A leucine near the start of a helix, just after a proline, sits in the middle of this site on the DNA mismatch repair protein MutT from Paracoccus jeotgali. An 80-residue minibinder is edited here, and each candidate is compared with the baseline, the best design so far. All structures and binding effects are computed, and only experiments could confirm them.

Target sequence: MDVHIAAAVVMRPDGATLLLRHQGDHAFDQPGCLLKDGEAPLVALCRALAEMLGLTPPEPGPRFLGRVETRAPDSDEARLFAELYRVDIDDHFSADACIAEARWFRSGELQEFVLAPLTRDHVVPAIWG

Starting binder: MLSEEDRKFAEELKKFHPGDYEWLKDNLDKFMEEHKEEGLSKEELAEEFGKEQKKAMEPYLSSEFIELFLAAIKLILEEQ

Co-folded model of the target and the binder:
Amino acid sequence: MDVHIAAAVVMRPDGATLLLRHQGDHAFDQPGCLLKDGEAPLVALCRALAEMLGLTPPEPGPRFLGRVETRAPDSDEARLFAELYRVDIDDHFSADACIAEARWFRSGELQEFVLAPLTRDHVVPAIWG
Amino acid sequence: MLSEEDRKFAEELKKFHPGDYEWLKDNLDKFMEEHKEEGLSKEELAEEFGKEQKKAMEPYLSSEFIELFLAAIKLILEEQ
């Protein structure tokens, strides 16, 4: 039961990263989505940014960071494979109604928040060390 | 079919977006297998695959990224 997603590491010039918490969830996670059948990862990423945040990535566009394997959020039996892309934006987004909270986090601000495994185990170490 | 410019664009996608390049390889192969009995050449099938990908990409990707993907399909075909 493998889950394949495209996910964004959205960064602001001061080094903060944008994380989302969906309605009904307690964890913050990466902007992202499941890959649709027949959809390249970069296309899925840009679709997620447009639909969830009203974003069109500015030039030079998303940069591929790598592929990550981790636990799926809903099942210990399922593996999650994420294609990660860095996206640099100035500060502006328009969160869709399905998003309970979209929040900028700086290094050191995450200790009191619940994070999805992808964010906790892979993204945070990669962007802040 | 694969101009010098197309090769440059394809290599750019391969270098900077390797997951998308590998996705294209896998999905071109899948597309060709699914359509193998239609009497079309590999070149014709790759062109049809490219048209489908361009249509899917236009709402979300810049024309520059779309050019990289389309050129990459040509390079992938040449390597088969």
């Amino acid at each position: 039961m493998d889950v394949h997603i495209a996910a964004a590491v959205v960064m602001r010039p001061d080094g903060a990263t944008l994380l989302l918490r969906h309605q009904g969830d307690h964890a913050f996670d990466q902007p992202g989505c499941l890959l649709k059948d027949g959809e390249a990862p970069l296309v899925a990423l840009c679709r997620a940014l447009a639909e969830m945040l009203g974003l069109t990535p500015p030039e030079p566009g998303p940069r591929f960071l790598g592929r990550v394997e981790t636990r799926a959020p809903d099942s210990d039996e399922a593996r999650l494979f994420a294609e990660l892309y860095r996206v640099d934006i100035d500060d502006h987004f328009s969160a869709d109604a399905c998003i309970a909270e979209a929040r900028w986090f700086r290094s050191g601000e995450l200790q009191e928040f619940v994070l999805a495994p992808l964010t906790r185990d892979h993204v945070v170490p990669a962007i802040w060390g | 079919m694969l101009s010098e410019e197309d090769r440059k664009f394809a290599e750019e996608l391969k270098k900077f977006h390797p997951g998308d390049y590998e996705w294209l390889k896998d999905n071109l192969d899948k597309f060709m297998e699914e359509h193998k009995e239609e009497g079309l050449s590999k070149e014709e099938l790759a062109e049809e695959f490219g048209k489908e990908q361009k249509k899917a990409m236009e709402p979300y990707l810049s024309s520059e990224f779309i050019e990289l993907f389309l050129a990459a399909i040509k390079l992938i075909l040449e390597e088969q």

That leucine is the target's Leu42. In the starting model, binder residues Asp20, Leu61, Phe65 and Phe69 gather around it, while binder Trp23 lies along the loop leading into its helix.

What does p.Trp23Phe do in the binder's second helix?

Result: The edit is predicted to stabilize the complex. Phenylalanine covers the same target residues as tryptophan, Gly38, Glu39, Ala40 and Pro41, but gives up a hydrogen bond to the Glu39 backbone. A compact, nonpolar ring may fit this stretch well enough to outweigh that loss. Phe23 joins the baseline.

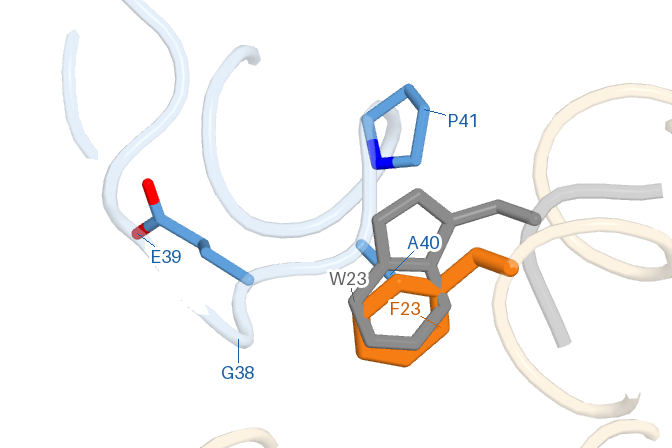
The p.Trp23Phe edit beside target Gly38 to Pro41, with the old side chain gray, the new one orange and target residues blue. Dashes in these pictures mark polar contacts in a single prediction; some don't hold up in repeat predictions, and the text doesn't count them.

How do p.Glu22Gln and p.Leu61Val fare together?

Result: Predicted binding is essentially unchanged, so the baseline stays. Binder position 22 has no lasting target contact either way. The shorter Val61 still meets target Val43 and Cys46 but no longer reaches Leu42. Elsewhere, binder His17 gains contact with target Phe64, and binder Lys30 loses its salt bridge to target Asp37. These shifts may offset one another.

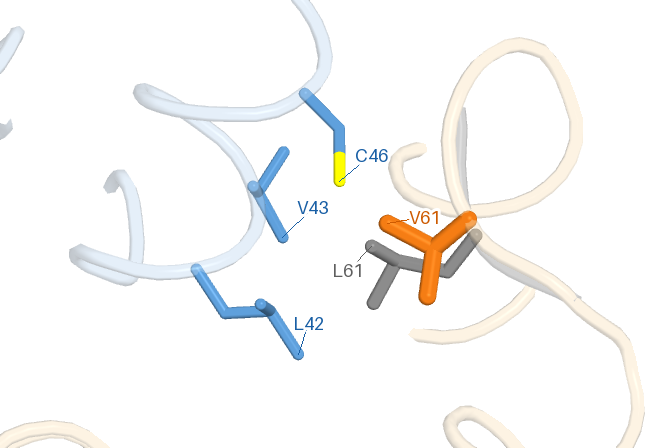
The p.Leu61Val edit with target Leu42, Val43 and Cys46.

What follows from p.Phe16Trp with p.Asp20Ala?

Result: The pair is predicted to destabilize the complex greatly, and no reliable binding arrangement emerges. Binder Phe16 only grazes target Phe64, whereas Asp20 rests against target Pro41 and Leu42 and hydrogen-bonds to the Leu42 backbone and Tyr85. Alanine's methyl group can form neither bond, making it the likelier cause, though the edits are not separated.

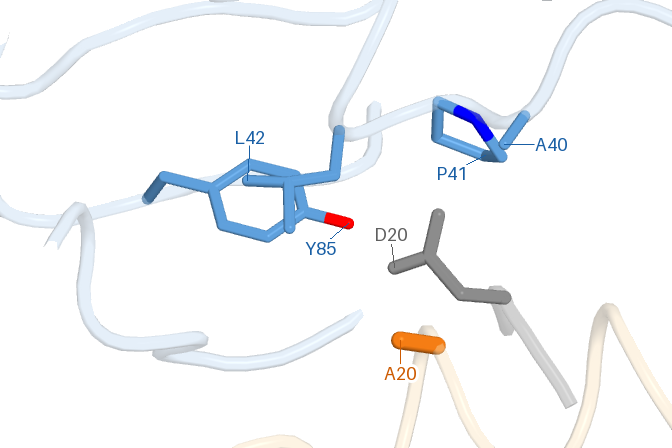
The p.Asp20Ala edit with target Ala40, Pro41, Leu42 and Tyr85.

What happens with p.Phe23Glu?

Result: This candidate is predicted to bind more weakly. Of the target stretch that phenylalanine covers, glutamate touches only Pro41. Binder Asn27 picks up contact and a backbone hydrogen bond with target Gly38, but that apparently cannot replace the broad face of a ring.

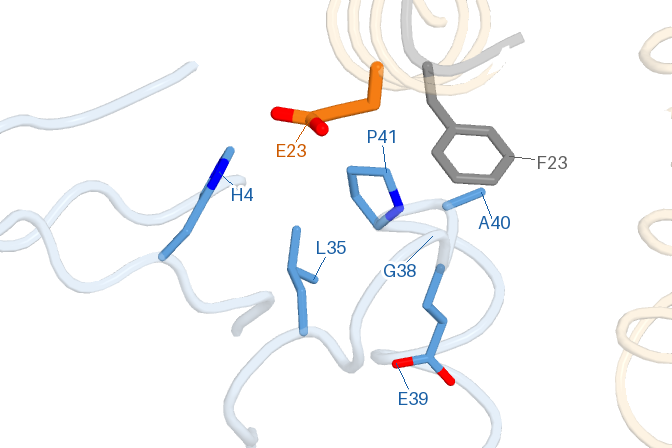
The p.Phe23Glu edit with target Leu35 and Gly38 to Pro41.

And with p.Phe23Tyr?

Result: Weaker binding is predicted here too. Tyrosine keeps the contacts from target Gly38 to Pro41 and adds a hydrogen bond to the Gly38 backbone, so the contacts alone do not explain the loss. As with tryptophan, a polar group on the ring may cost more to remove from water than its bond repays.

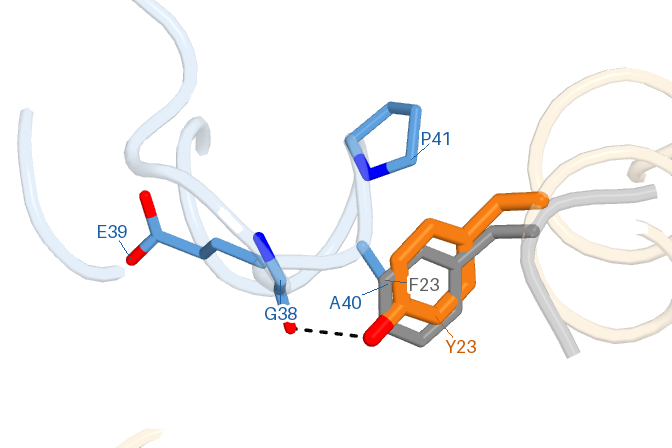
The p.Phe23Tyr edit with target Gly38 to Pro41.

What is the effect of p.Tyr60Glu plus p.Phe69Asp?

Result: The candidate is predicted to bind far more weakly, and its position on the target cannot be modelled with confidence. In the baseline, binder Tyr60 lies against target Cys46, Arg47 and Ala50, and Phe69 against Ala40 and Leu42. Both rings become carboxylates, which probably suit these largely nonpolar surfaces poorly. Their separate shares of the loss are unknown.

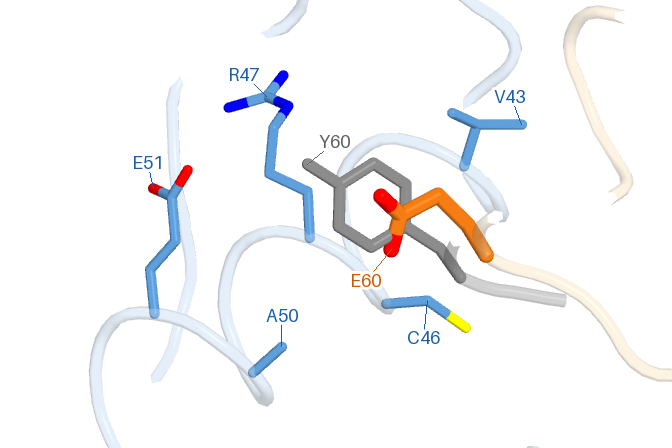
The p.Tyr60Glu edit with target Val43, Cys46, Arg47, Ala50 and Glu51.

How does p.Phe69Leu fare in the binder's fourth helix?

Result: This single edit is predicted to destabilize the complex severely, leaving no dependable docked structure. Leucine is hydrophobic too, so greasiness alone seems insufficient beside target Ala40 and Leu42. Phenylalanine's reach and flat shape probably matter, either for the contact itself or for holding the binder's helices in place.

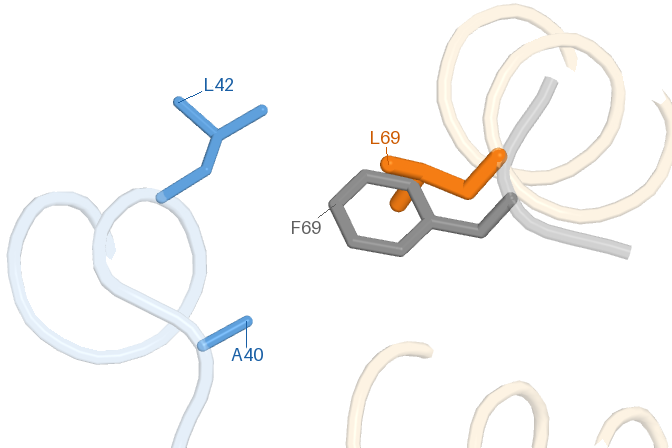
The p.Phe69Leu edit with target Ala40 and Leu42.

What comes of combining p.Phe23Trp and p.Leu61Asp?

Result: The combination is predicted to bind more weakly. Trp23 recovers its hydrogen bond to the target's Glu39 backbone, but is already the less favored ring. Asp61, in a binder loop, gives up leucine's contacts with target Leu42, Val43 and Cys46 and merely brushes Thr56. Both edits plausibly contribute.

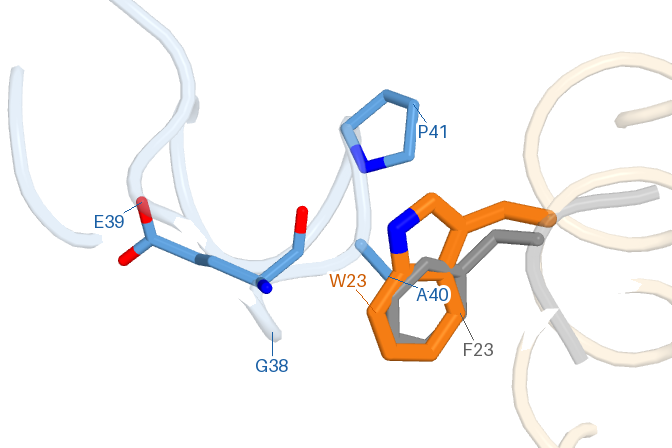
The p.Phe23Trp edit with target Gly38 to Pro41.

What does p.Asp20Glu change?

Result: A large destabilization of the complex is predicted. Glutamate keeps the charge and the hydrogen bonds to the target's Leu42 backbone and Tyr85. Around it, however, binder Leu61 loses target Val43 and Phe65 loses Pro62, while Tyr60 gains Val43. The extra methylene may force the binder to shift to preserve those bonds.

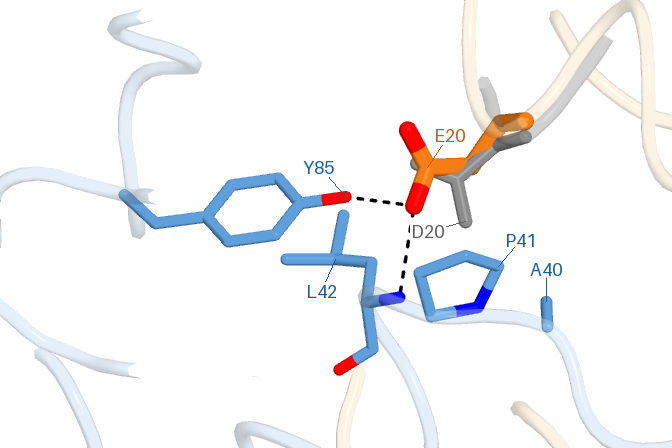
The p.Asp20Glu edit with target Ala40, Pro41, Leu42 and Tyr85.

How does p.Phe16Trp behave alongside p.Glu22Asp?

Result: The prediction is weaker binding. Binder position 16 still only skims target Phe64, and position 22 stays out of steady contact. The salt bridge from binder Lys30 to target Asp37 disappears, but it also does so in the neutral candidate carrying Val61. The contacts therefore offer no clear explanation.

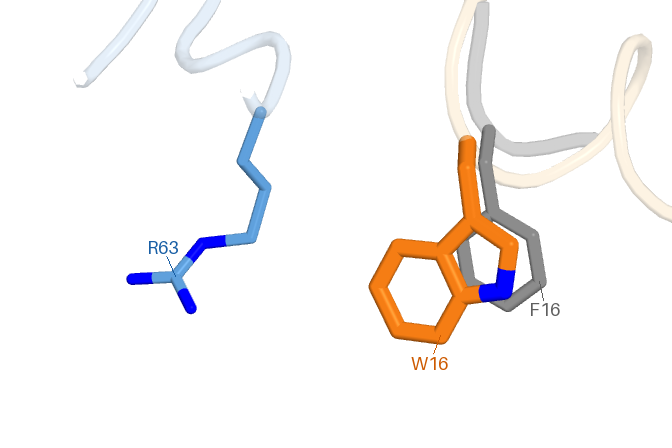
The p.Phe16Trp edit with target Arg63.

What about p.Asn27Ser together with p.Phe69Leu?

Result: This candidate is predicted to bind much more weakly. Ser27 loses asparagine's faint touch on target Gly38, and Leu69 makes no sustained contact where phenylalanine meets Ala40 and Leu42. Since p.Phe69Leu causes a large predicted loss by itself, it is probably the main cause here.

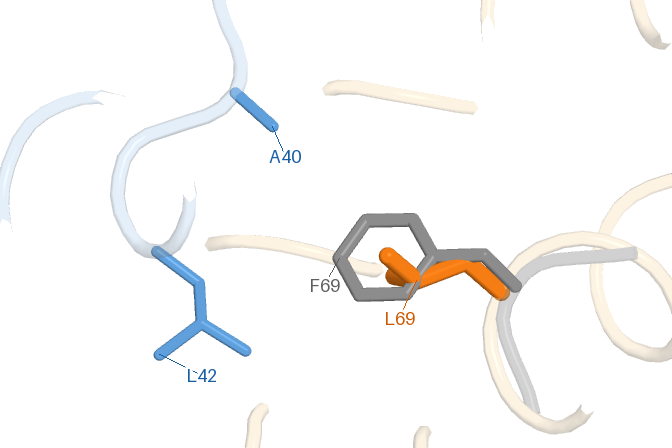
The p.Phe69Leu edit with target Ala40 and Leu42.

Where do p.Asp20Ile and p.Tyr60Gln lead?

Result: They are predicted to destabilize the complex sharply, with no trustworthy placement of the binder. Isoleucine cannot make aspartate's hydrogen bonds to target Leu42 and Tyr85, and glutamine lacks the ring that lies over Cys46, Arg47 and Ala50. Either edit, or both, could be responsible.

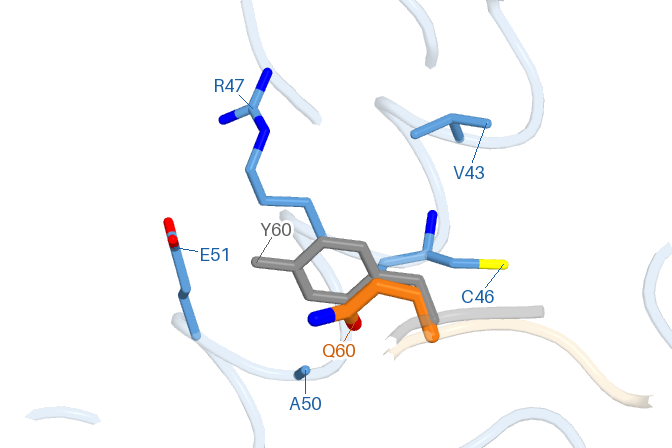
The p.Tyr60Gln edit with target Val43, Cys46, Arg47, Ala50 and Glu51.

What do p.Leu61Met and p.Phe69Tyr do as a pair?

Result: Far weaker binding is predicted. Met61 retains leucine's contacts with target Leu42, Val43 and Cys46. Tyr69 keeps Leu42 but loses Ala40, and the bridge between binder Lys30 and target Asp37 is gone. The added hydroxyl may fit poorly at a position already sensitive to shape, although methionine cannot be ruled out.

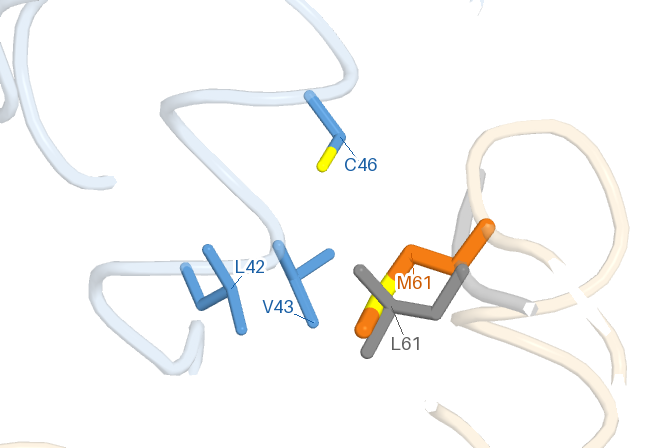
The p.Leu61Met edit with target Leu42, Val43 and Cys46.

What is the outcome of p.Phe16Gly with p.Ala56Lys?

Result: This candidate is predicted to bind more tightly. In the binder's third helix, Ala56 hardly reaches target Val43, whereas the long lysine hydrogen-bonds to the Gly38 backbone. Position 16, in the first helix, remains marginal to target Phe64 without its ring. The new bond is a plausible source of the gain, but neither edit is tested alone. Both enter the baseline.

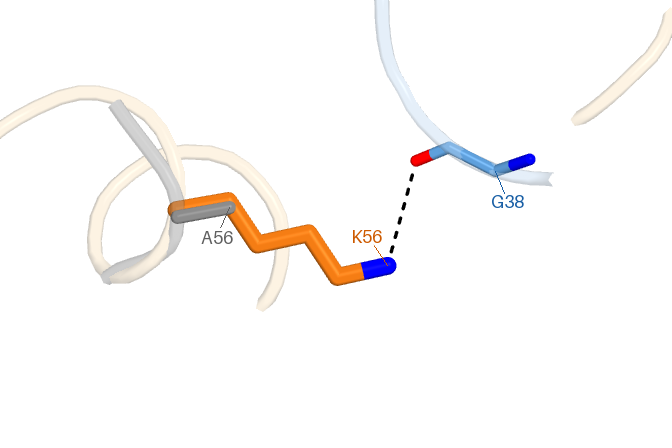
The p.Ala56Lys edit with target Gly38.

How does p.Phe65Trp compare?

Result: Predicted stability is about the same, and the baseline keeps Phe65. Tryptophan stays against target Leu42, trading contacts with Gly61 and Pro62 for a hydrogen bond to the Pro60 backbone. This part of the binder's fourth helix seems to have room for either ring.

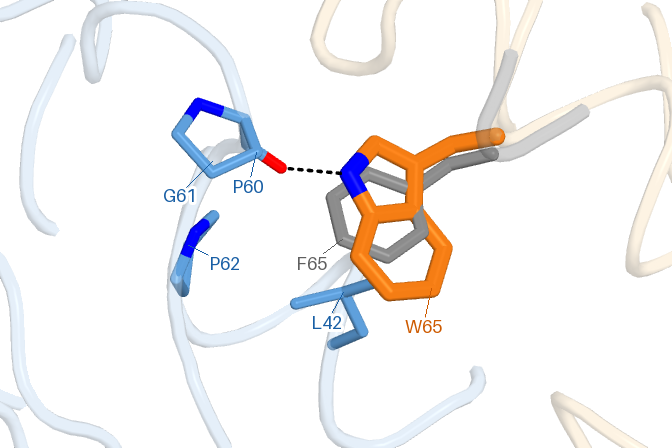
The p.Phe65Trp edit with target Leu42, Pro60, Gly61 and Pro62.

What happens with p.Asp20Thr?

Result: The edit is predicted to destabilize the complex strongly. Threonine keeps the hydrogen bond to the target's Leu42 backbone but loses the one to Tyr85, along with the packing against Pro41 and Leu42. Binder His17 gains contact with Leu42, while Leu61 loses Val43 and Phe69 loses Ala40. Taken with glutamate, this suggests that the site needs both a carboxylate and aspartate's short reach.

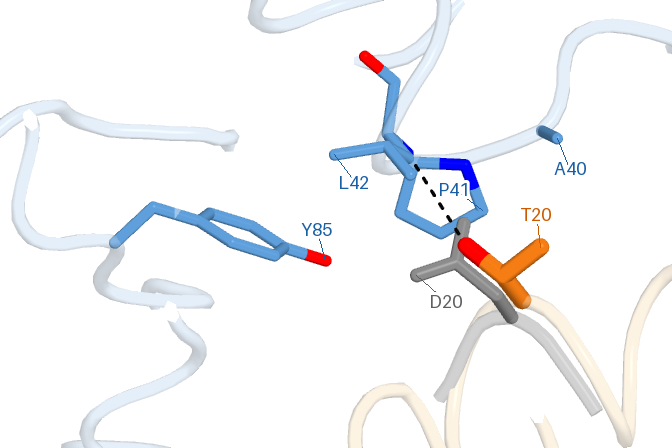
The p.Asp20Thr edit with target Ala40, Pro41, Leu42 and Tyr85.

What does p.Ser3Thr do near the binder's N-terminus?

Result: No real change in binding is predicted. Neither residue makes a lasting target contact from this loop, so the added methyl group probably has nothing to act on. The edit is not kept.

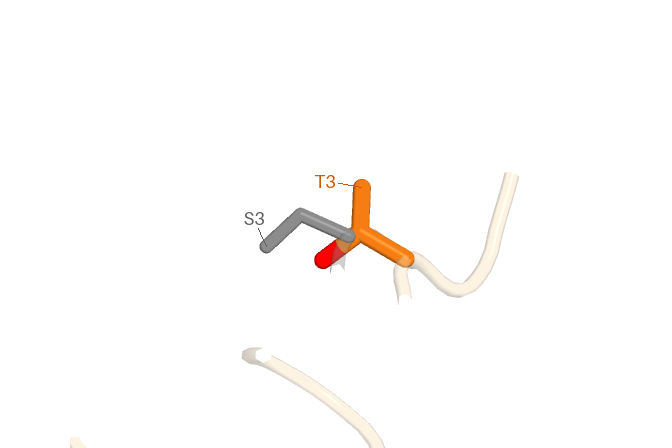
The p.Ser3Thr edit, with no target residue close enough to be drawn.

How do p.Asp20Lys and p.Lys56Trp turn out?

Result: The candidate is predicted to bind far more weakly and has no convincing bound model. Lys20 puts a long, positive side chain where aspartate accepts hydrogen bonds from target Leu42 and Tyr85, and Trp56 replaces the lysine bonded to Gly38. The other results at position 20 point toward Lys20, without clearing tryptophan.

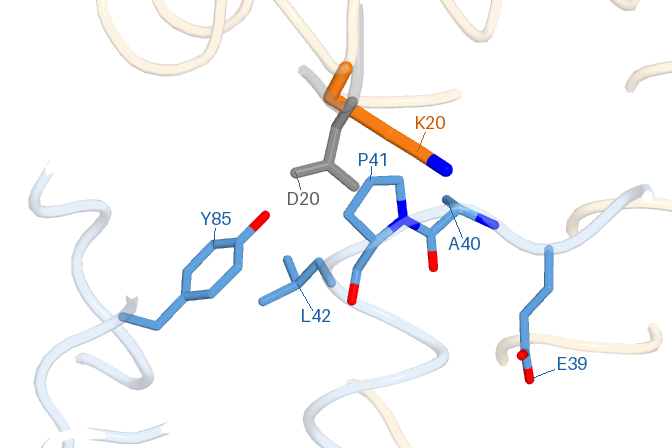
The p.Asp20Lys edit, laid onto the earlier design's pose, with target Glu39 to Leu42 and Tyr85.

What is the effect of p.Gly19Ser with p.Ala71Gly?

Result: Together they are predicted to stabilize the complex. In the binder's second helix, Gly19 only just reaches target Pro41 and Glu83. Serine settles against Phe64 and hydrogen-bonds to Glu83, extending the hold on the target's strands. Position 71 has no steady target contact before or after, so serine is the likelier contributor, though it is not isolated. Both edits are kept.

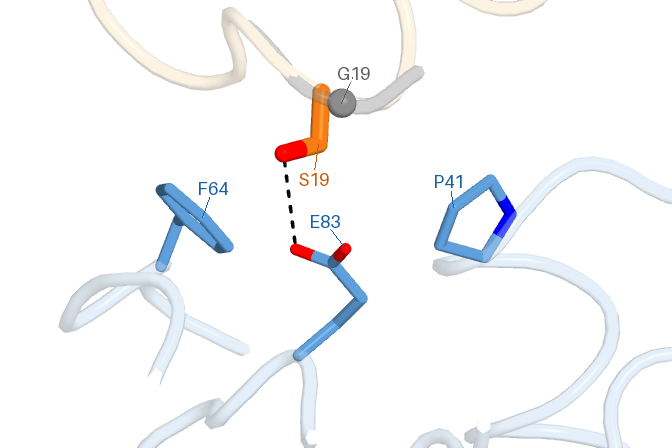
The p.Gly19Ser edit with target Pro41, Phe64 and Glu83.

The best design overall carries p.Phe16Gly, p.Gly19Ser, p.Trp23Phe, p.Ala56Lys and p.Ala71Gly. It is predicted to bind far more tightly than the starting binder, with a confidently modelled interface.

Final binder: MLSEEDRKFAEELKKGHPSDYEFLKDNLDKFMEEHKEEGLSKEELAEEFGKEQKKKMEPYLSSEFIELFLGAIKLILEEQ

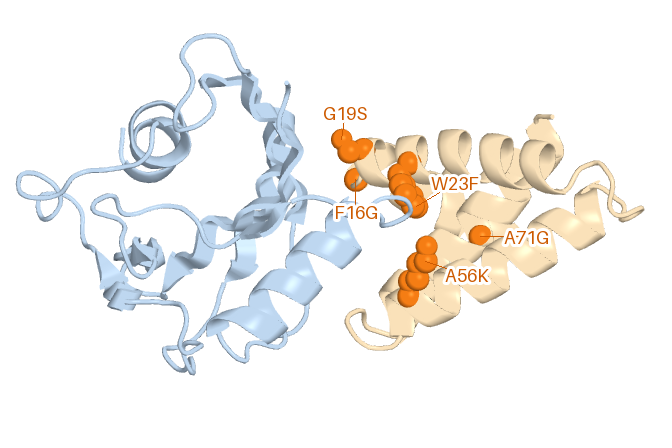
The whole final complex, with the target pale blue, the binder pale orange and side chains that differ from the start as orange spheres.

So what does this target want from a binder? The predictions favor a largely nonpolar surround for target Leu42, anchored by binder Asp20 bonding to the Leu42 backbone and Tyr85. They also favor phenylalanine at binder position 69, against target Ala40 and Leu42, and at 23, along Gly38 to Pro41.

Binder position 65 accepts phenylalanine or tryptophan, and 61 appears to suit an aliphatic side chain facing target Val43 and Cys46. Tyr60 is worth keeping over the target's helix, though it is only changed alongside other edits. At the rim, binder Ser19 and Lys56 add hydrogen bonds to target Glu83 and Gly38, each as part of a favorable pair.

The predictions argue against replacing Asp20, even with glutamate, against shrinking Phe69 or making it polar, and against acidic side chains on the nonpolar contacts. An extra hydrogen bond is no guarantee of improvement, as tyrosine and tryptophan at position 23 show.